The starting design is a nanobody modeled against a Clostridiales bacterium protein with a ribosomal protein eL8/eL30/eS12/Gadd45 domain.

Target: MEKQTENSRLLLTLGLAARAGALIYGTDMVCAALRRAKGAPLLVIEASDTSANTRKKLTDKCRHYKVRHIVVPHSMAALGRALGKGALAAVGIVDREFCRAVEKQLDGWRDSDEG

Starting design: QVQLVESGGGLVQPGGSLRLSCAASGSIISIYDMGWYRQAPGKQRELVAHISVSGGTRYADSVKGRFTISRDNAKNTVYLQMNSLKPEDTAVYYCNEQIPIFAISGGRLEYILHSWGQGTQVTVSS

Co-folded model of the target and the binder:
């Protein structure tokens, strides 16, 4: 049984980033923005239910442009809904503090040694 | 295009030490979580040590206190210092680049595993 509240901190962080104007929305816009010299995404967030082709495209682009890439436990529909958009396969974060907030949440979820 | 080359394996006696290295080319390790895995004959590959982009480390219970993972982003290299080696540590050791999948509800953090190297053999025998 799915519990929506367990992952709400991530969606809250993304919602705050959206309000701060710190997001780039959608696979095509994210991939185009990865080429920028300034204002490129510092972190790419991908939904859980993207196609294999989308996953490969984002992985290859992020590797090529040396940008951190993570997958979140939210569908394209849920990610889009949380951000006031249609379904979203990917979001790019362009602000370093919001990137740090997401990484801190990852650190809190890592399994071993959590006392 | 991406190559991970493990080195530093060998034959050692119980109680000995080895330092494994994982040199990356065609990739920049500073943007990946990195892991050392091992596979003994007839067993599944298992995570031994993990280092996050932020520098946090985690270890399998069987190696805690004996193994240390580190990275040198300037050299694009990951290390595994292995002390107090036991026969049970005998395996082929691999490094790997990882994309974290945020926690599945009620489960552990999982990873999409990218590039594998060919591995380096560690044999601990008296």
């Amino acid at each position: 049984m799915e519990k929506q509240t367990e992952n709400s901190r991530l969606l809250l962080t993304l919602g705050l980033a959206a309000r701060a104007g710190a997001l780039i929305y959608g696979t095509d816009m994210v991939c185009a923005a990865l080429r920028r010299a300034k204002g490129a995404p510092l972190l790419v967030i991908e939904a859980s239910d993207t196609s294999a082709n989308t996953r490969k495209k984002l992985t290859d682009k992020c590797r090529h442009y040396k940008v951190r890439h993570i997958v979140v436990p939210h569908s394209m529909a849920a990610l889009g809904r949380a951000l006031g958009k249609g379904a979203l396969a990917a979001v790019g974060i362009v602000d370093r503090e919001f990137c740090r907030a997401v990484e801190k949440q990852l650190d809190g979820w890592r399994d071993s040694d959590e006392g | 295009q991406v190559q991970l080359v493990e080195s530093g394996g060998g034959l050692v006696q119980p109680g000995g030490s080895l330092r494994l290295s994982c040199a990356a080319s065609g990739s920049i390790i500073s943007i990946y979580d990195m892991g050392w895995y091992r596979q003994a004959p007839g067993k599944q590959r298992e995570l031994v040590a993990h280092i996050s982009v932020s520098g946090g480390t985690r270890y399998a219970d069987s190696v805690k206190g004996r193994f240390t993972i580190s990275r040198d982003n300037a050299k694009n290299t990951v290390y595994l210092q292995m002390n107090s080696l036991k026969p049970e540590d005998t395996a082929v050791y691999y490094c790997n680049e990882q994309i974290p999948i945020f926690a599945i509800s009620g489960g552990r953090l999982e990873y999409i595993l990218h590039s594998w190297g060919q591995g380096t053999q560690v044999t601990v025998s008296s």

Residues are numbered sequentially along each chain, not by an antibody scheme. The binder's CDR3 runs along the target's His69–Val72 strand, with Pro100 and Phe102 forming backbone hydrogen bonds to target Val71. CDR1 lies against the target's Lys66–Arg68 loop, and CDR2 reaches the helix carrying target Asp107 and Arg110. Binder Asp33 forms salt bridges with target Arg68 and Arg110, and binder Glu97 with target Arg63.

All complexes here are computer models, and all binding outcomes are predictions from them, not measurements. Each trial alters the parent, the best design up to that point.

## Trial 1

Problem: What does L109Q in CDR3 do to predicted binding?

Solution: It is greatly reduced, and the parent stays. Leu109 rests against target Arg110, whereas the glutamine variant cannot be placed with confidence. Arginine has a hydrocarbon stem beneath its charged tip, which probably favors a nonpolar neighbor over an amide.

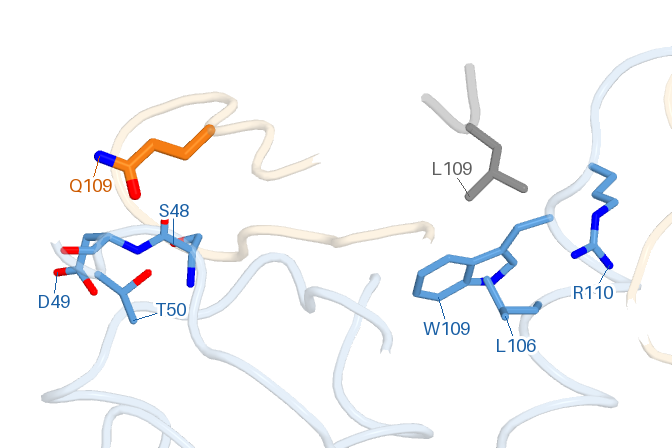
L109Q overlaid on the parent's pose near target Trp109 and Arg110, with the old side chain gray, the new one orange and target residues blue. These views use one predicted model apiece and draw its polar contacts as dashes; the description keeps to bonds found in a majority of the models.

## Trial 2

Problem: How does V53G in CDR2 fare?

Solution: The variant is a far poorer predicted binder and is dropped. Val53 leans on target Arg68; with glycine, no reliable pose emerges. Removing the side chain likely takes away that support and may loosen the loop.

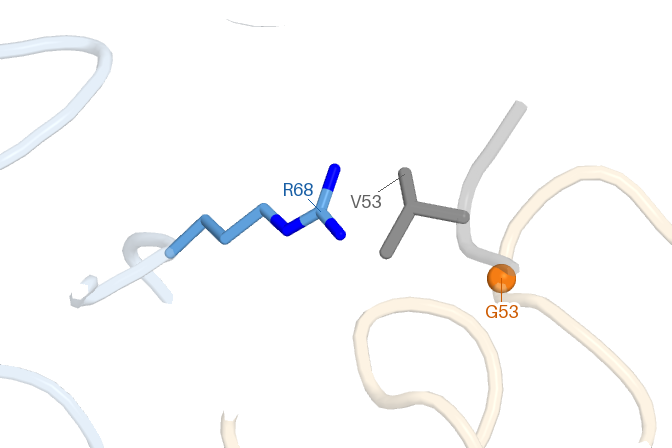
V53G beside target Arg68.

## Trial 3

Problem: Y59D/A103P changes the end of CDR2 and the middle of CDR3. What follows?

Solution: Predicted binding is improved, and this becomes the parent. Ala103 only grazes target Pro73 and Trp109, while proline packs against the tryptophan and may stiffen the loop. Binder position 59 makes no lasting contact as either residue, and binder Pro100 loses its packing on target Arg68. Proline offers the more visible explanation, but neither substitution is tested alone.

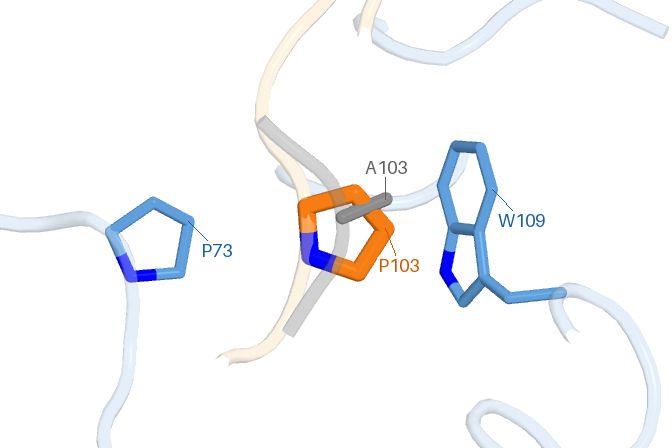
A103P with target Pro73 and Trp109.

## Trial 4

Problem: How does I99T, a smaller, more polar residue in CDR3, compare?

Solution: It comes out ahead in the prediction and is carried forward. Both residues pack on target His69, and neighboring Pro100 regains its contact with target Arg68. Threonine keeps isoleucine's branching with less bulk, perhaps letting the loop settle against the strand.

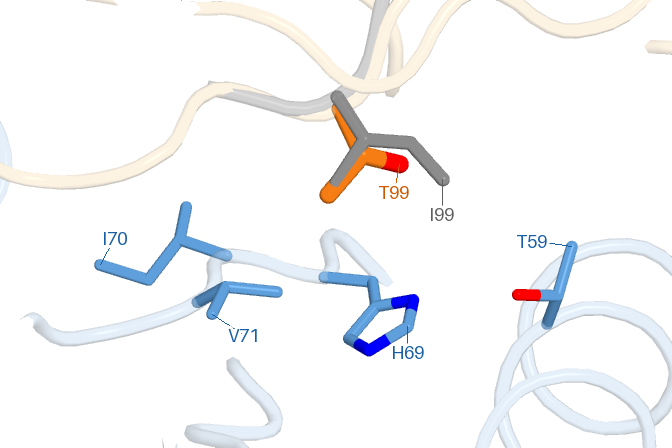
I99T near target Thr59 and His69–Val71.

## Trial 5

Problem: Y32H exchanges one ring for another in CDR1. What is the effect?

Solution: Predicted binding is essentially unchanged, so the parent stays. Tyr32 brushes target Arg63 and Arg68, and histidine brushes only Arg68. A smaller ring seems adequate here.

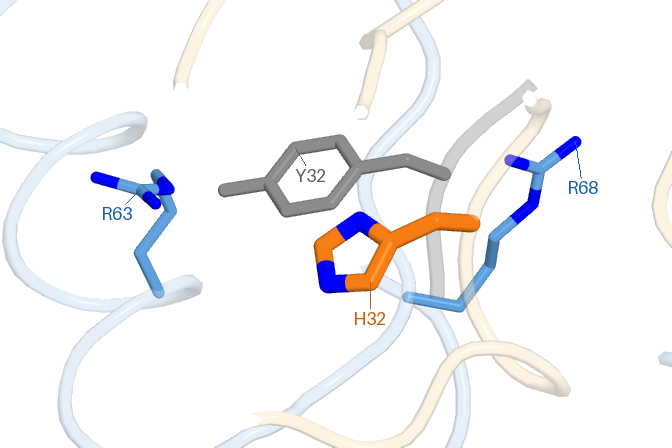
Y32H with target Arg63 and Arg68.

## Trial 6

Problem: What results from P103K/S105G/I112V, all in CDR3?

Solution: The combination is computed to be unfavorable and is set aside. Pro103's packing on target Trp109 gives way to lysine skimming target Pro73. Binder position 105 trades a faint contact with target Trp109 for one with Lys3, and Val112 lacks isoleucine's hold on target Arg55.

The pose shifts: binder Tyr32 gains packing on target Arg63, but Asp33 and Pro100 lose target Arg68, and Phe102 loses target Val72. A more flexible, less snug loop is plausible, though no single substitution can be blamed.

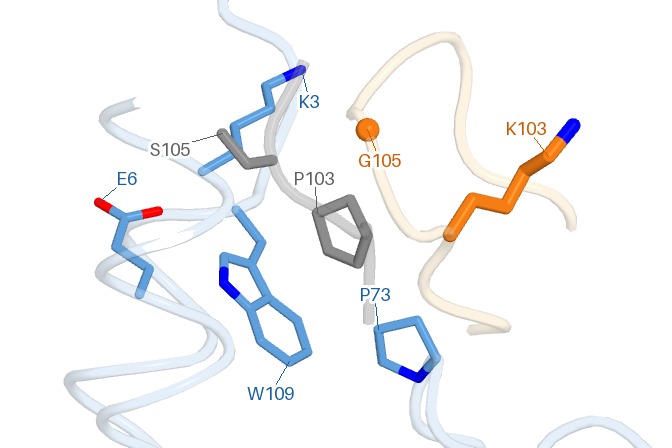
P103K/S105G near target Lys3, Glu6, Pro73 and Trp109.

## Trial 7

Problem: How does the design respond to P100A in CDR3?

Solution: Predicted binding is reduced, and proline stays. Alanine keeps the backbone hydrogen bond to target Val71 but gives up packing on target Arg68, Ile70 and Leu106. Binder Ile31 loses its backbone hydrogen bond to target Arg68, and Thr99 its packing on target His69, although Ser27 gains a hydrogen bond to target Arg63. The proline ring apparently both fills space and positions its neighbors.

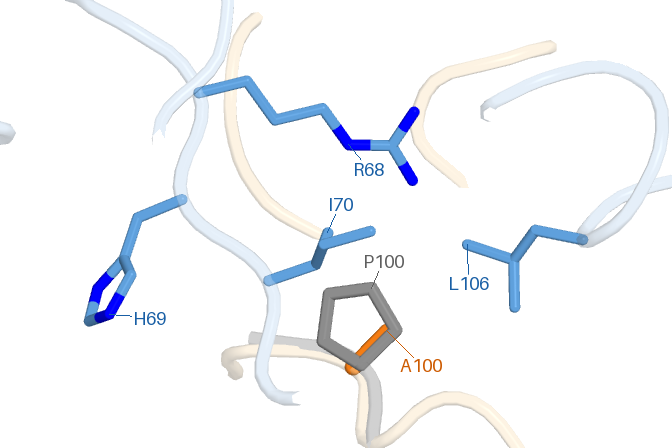
P100A with target Arg68, His69, Ile70 and Leu106.

## Trial 8

Problem: Y32D/G107A adds an acid to CDR1 and a methyl group to CDR3. Where does it land?

Solution: It falls far behind in the prediction and is discarded. Like tyrosine, Asp32 only brushes target Arg63 and Arg68, forming no salt bridge. Gly107 grazes target Trp109 and Asp113, alanine only the latter. Binder Ile31's backbone hydrogen bond and Pro100's packing, both with target Arg68, disappear. Losing the ring or restricting the glycine's backbone could be responsible.

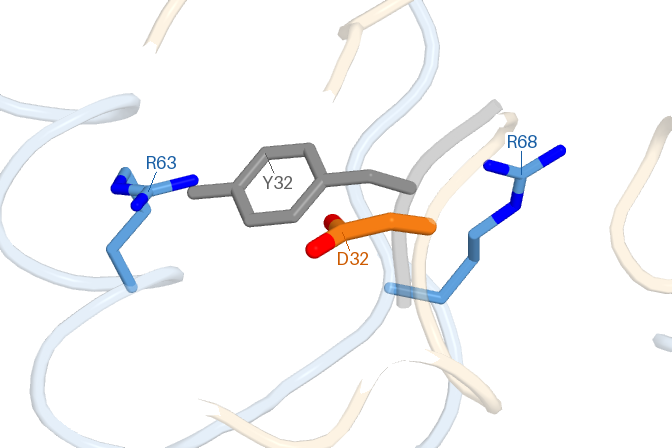
Y32D with target Arg63 and Arg68.

## Trial 9

Problem: What happens with G26S at the start of CDR1?

Solution: Predicted binding holds about level, and the parent is retained. A glancing contact with target Arg63 becomes one with target Lys66, and binder Ile104 gains a backbone hydrogen bond to target Asn7. Position 26 seems peripheral enough to accept either small residue.

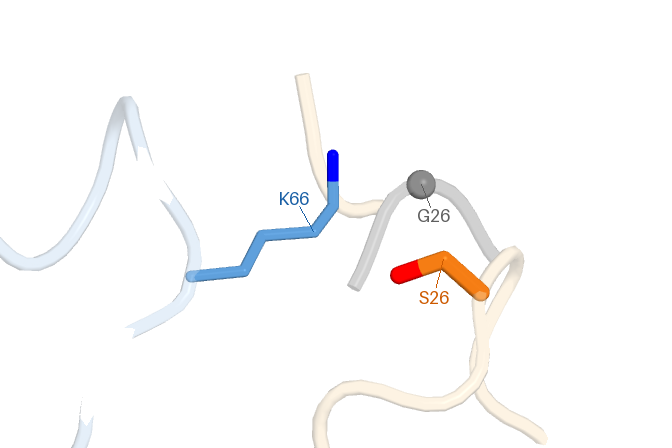
G26S near target Lys66, with the parent overlaid on the variant's pose.

## Trial 10

Problem: F102I replaces an aromatic CDR3 residue with an aliphatic one. What is predicted?

Solution: The variant is about as good a predicted binder, so the parent stands. Isoleucine keeps the backbone bond to target Val71 and packing on target Pro73, Leu106 and Trp109, while giving up Leu10, Ile70, Val72 and Gln105. Binder Tyr32 gains packing on target Arg63, and Pro103 loses it on target Trp109. Phenylalanine's extra reach appears dispensable.

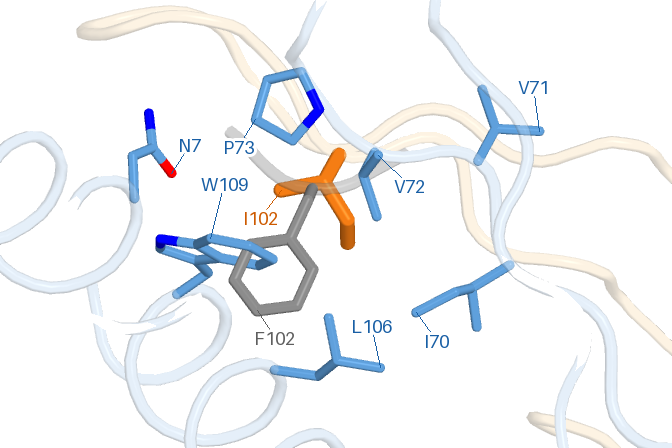
F102I among target Ile70–Pro73, Leu106 and Trp109.

## Trial 11

Problem: How does Y32A/D33G/V53I, spanning CDR1 and CDR2, perform?

Solution: It is computed to be strongly unfavorable and is rejected. The parent has Tyr32 brushing target Arg63 and Arg68, Asp33 pairing with target Arg68 and Arg110, and Val53 packing on Arg68. The variant has no dependable pose. Losing the acid between these arginines is a likely cause, but the other substitutions may contribute.

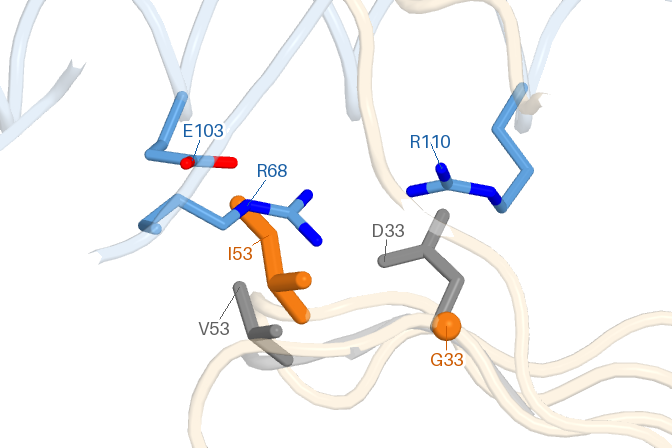
V53I/D33G overlaid on the parent's pose near target Arg68, Glu103 and Arg110.

## Trial 12

Problem: What does Y32S in CDR1 do?

Solution: Predicted binding is reduced, and tyrosine remains. Serine loses the light contact with target Arg63 and keeps that with Arg68. Histidine does the same without penalty, so contacts do not explain the difference. A ring may help support the binder's own loops.

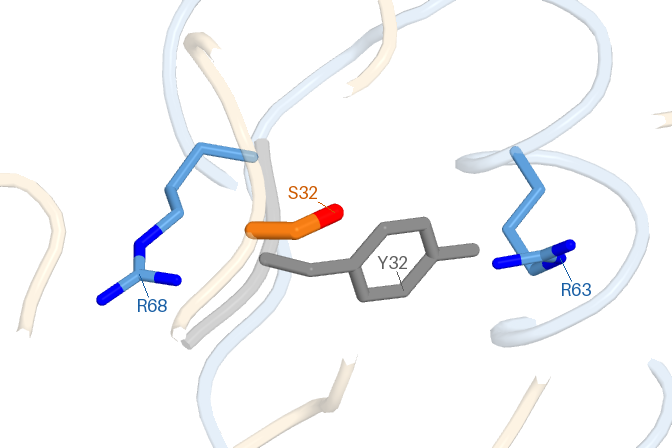
Y32S with target Arg63 and Arg68.

## Trial 13

Problem: S52T adds a methyl group in CDR2. How does it compare?

Solution: The variant is a better predicted binder and becomes the parent. Ser52 hydrogen-bonds to target Asp107 and Arg110 and packs on the arginine; threonine keeps only the packing. The contacts do not account for the gain, though a branched side chain might steady the loop.

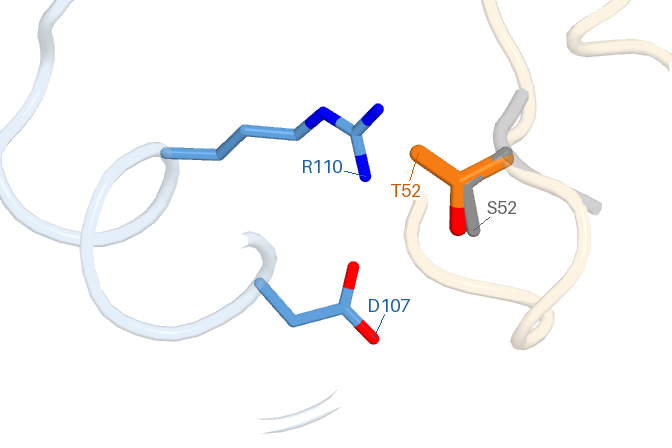
S52T with target Asp107 and Arg110.

## Trial 14

Problem: What is the outcome of I31M in CDR1?

Solution: It comes out behind in the prediction and is not kept. Methionine still packs on target Lys66, Val67 and Arg68, but the backbone hydrogen bond to Arg68 is gone. Binder Asp33 also loses its salt bridge to that arginine, and Pro100 its packing on target Arg68 and Ile70. The stiffer, branched isoleucine probably keeps this cluster aligned.

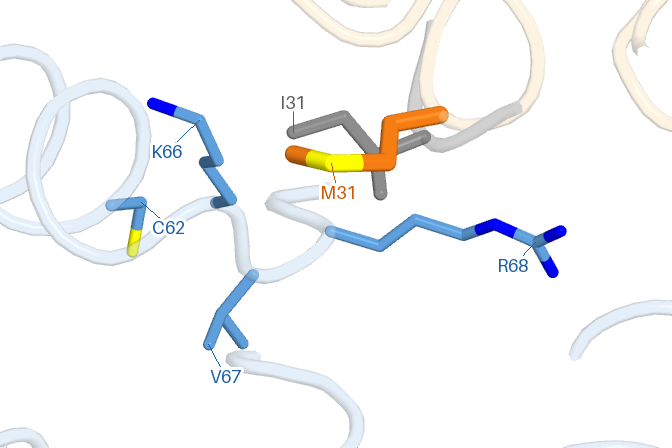
I31M near target Cys62 and Lys66–Arg68.

## Trial 15

Problem: F102W enlarges a CDR3 ring. What is the effect?

Solution: Predicted binding barely moves, and the parent stays. Tryptophan preserves the backbone bond to target Val71 and packing on Val72, Pro73, Leu106 and Trp109, adding target Leu10 and Gln105 but losing Arg110. Binder Pro100 gains packing on target Leu106, and Arg108 on target Asp113, while binder Arg58 nears the like-charged target Arg110. As with isoleucine, size seems to matter little.

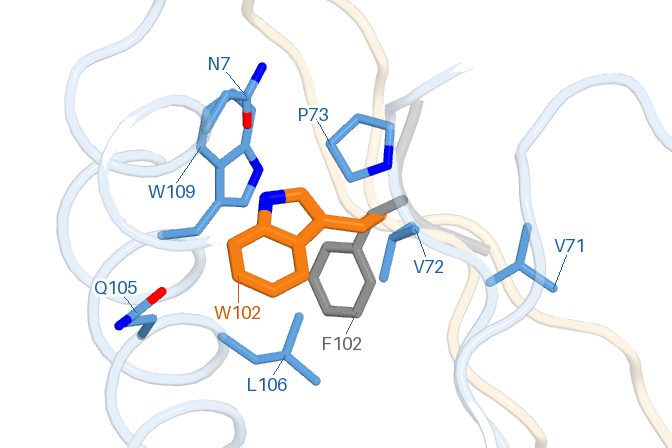
F102W among target Val71–Pro73, Gln105, Leu106 and Trp109.

## Trial 16

Problem: How does S54T/F102V/L109F, across CDR2 and CDR3, fare?

Solution: The set is computed to be favorable and becomes the parent. Thr54 keeps serine's hydrogen bond to target Asp107 and adds packing there. Val102 retains the backbone bond to target Val71 and packing on Pro73 and Trp109, but loses Val72, Leu106 and Arg110. Binder Phe109 covers target Trp109 as well as the Arg110 that leucine reaches.

Binder His50 gains a hydrogen bond to target Arg110, though binder Arg58 also approaches that positive charge. The smaller valine may leave room for the new ring, but individual contributions remain unknown.

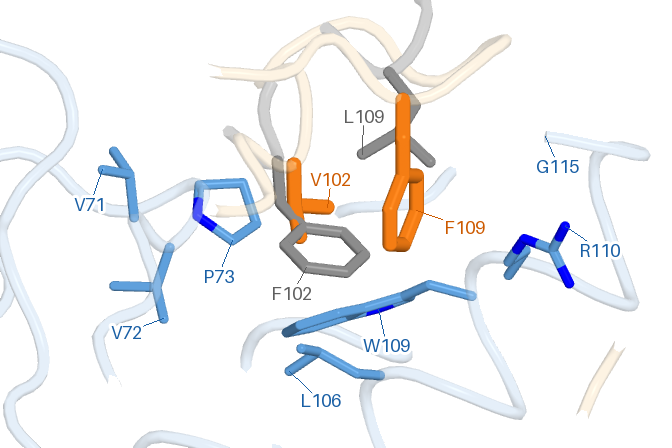
F102V/L109F near target Val71–Pro73, Leu106, Trp109 and Arg110.

## Trial 17

Problem: What comes of T57D/T99L in CDR2 and CDR3?

Solution: Predicted binding is sharply reduced, and the parent is kept. Binder position 57 has no lasting contact either way. Leu99 adds target Ile70 to threonine's contact with His69, but binder Ile31 loses its packing on target Arg68. Binder His50 loses its hydrogen bond to target Arg110, from which Arg58 also withdraws. Crowding at position 99 would fit threonine's advantage over isoleucine, although the aspartate may share the blame.

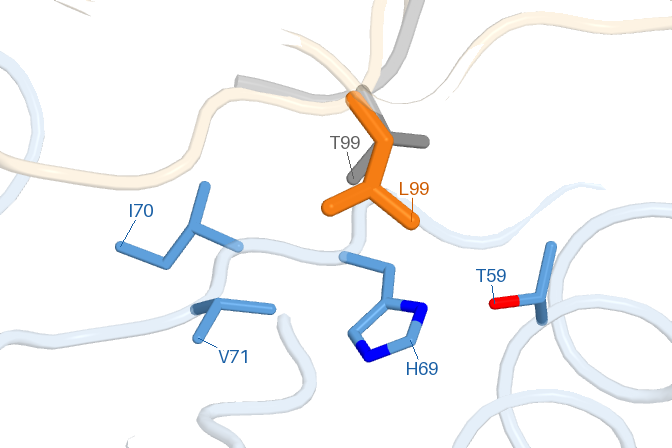
T99L near target Thr59 and His69–Val71.

## What the target wants

The best design comes from trial 16 and carries S52T/S54T/Y59D/I99T/F102V/A103P/L109F. It is a far better predicted binder than the start, with a confidently modeled interface.

Final design: QVQLVESGGGLVQPGGSLRLSCAASGSIISIYDMGWYRQAPGKQRELVAHITVTGGTRDADSVKGRFTISRDNAKNTVYLQMNSLKPEDTAVYYCNEQTPIVPISGGRFEYILHSWGQGTQVTVSS

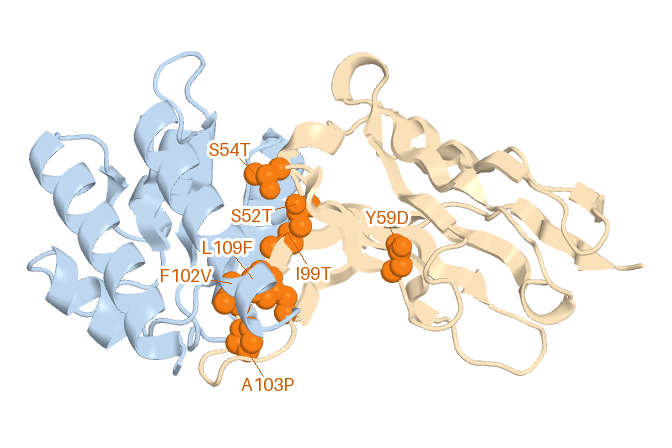
The final complex, with the target pale blue, the binder pale orange and side chains that differ from the start as orange spheres.

Along the target's strand, the predictions favor backbone pairing with Val71, a compact threonine at binder position 99 and proline at 100. Binder position 102 accepts hydrophobic side chains of varied size.

Around target Arg68, they favor branched Ile31 and Val53 on the binder, with Asp33 supplying a salt bridge. Binder position 32 does best with a ring, and Glu97 pairs with target Arg63 in both the starting and final models.

On the helix bearing target Asp107, Trp109 and Arg110, they favor threonine at binder position 52 and a nonpolar residue at 109. Binder Thr54, Pro103 and Phe109 fit this face too, although each arrives with other substitutions.

The predictions argue against glutamine at binder position 109, glycine at 53, alanine at 100, methionine at 31 and serine at 32. Removing Asp33 or enlarging Thr99 also looks risky. Extra contacts alone do not ensure better predicted binding, and many of the poorer variants disturb the cluster around target Arg68.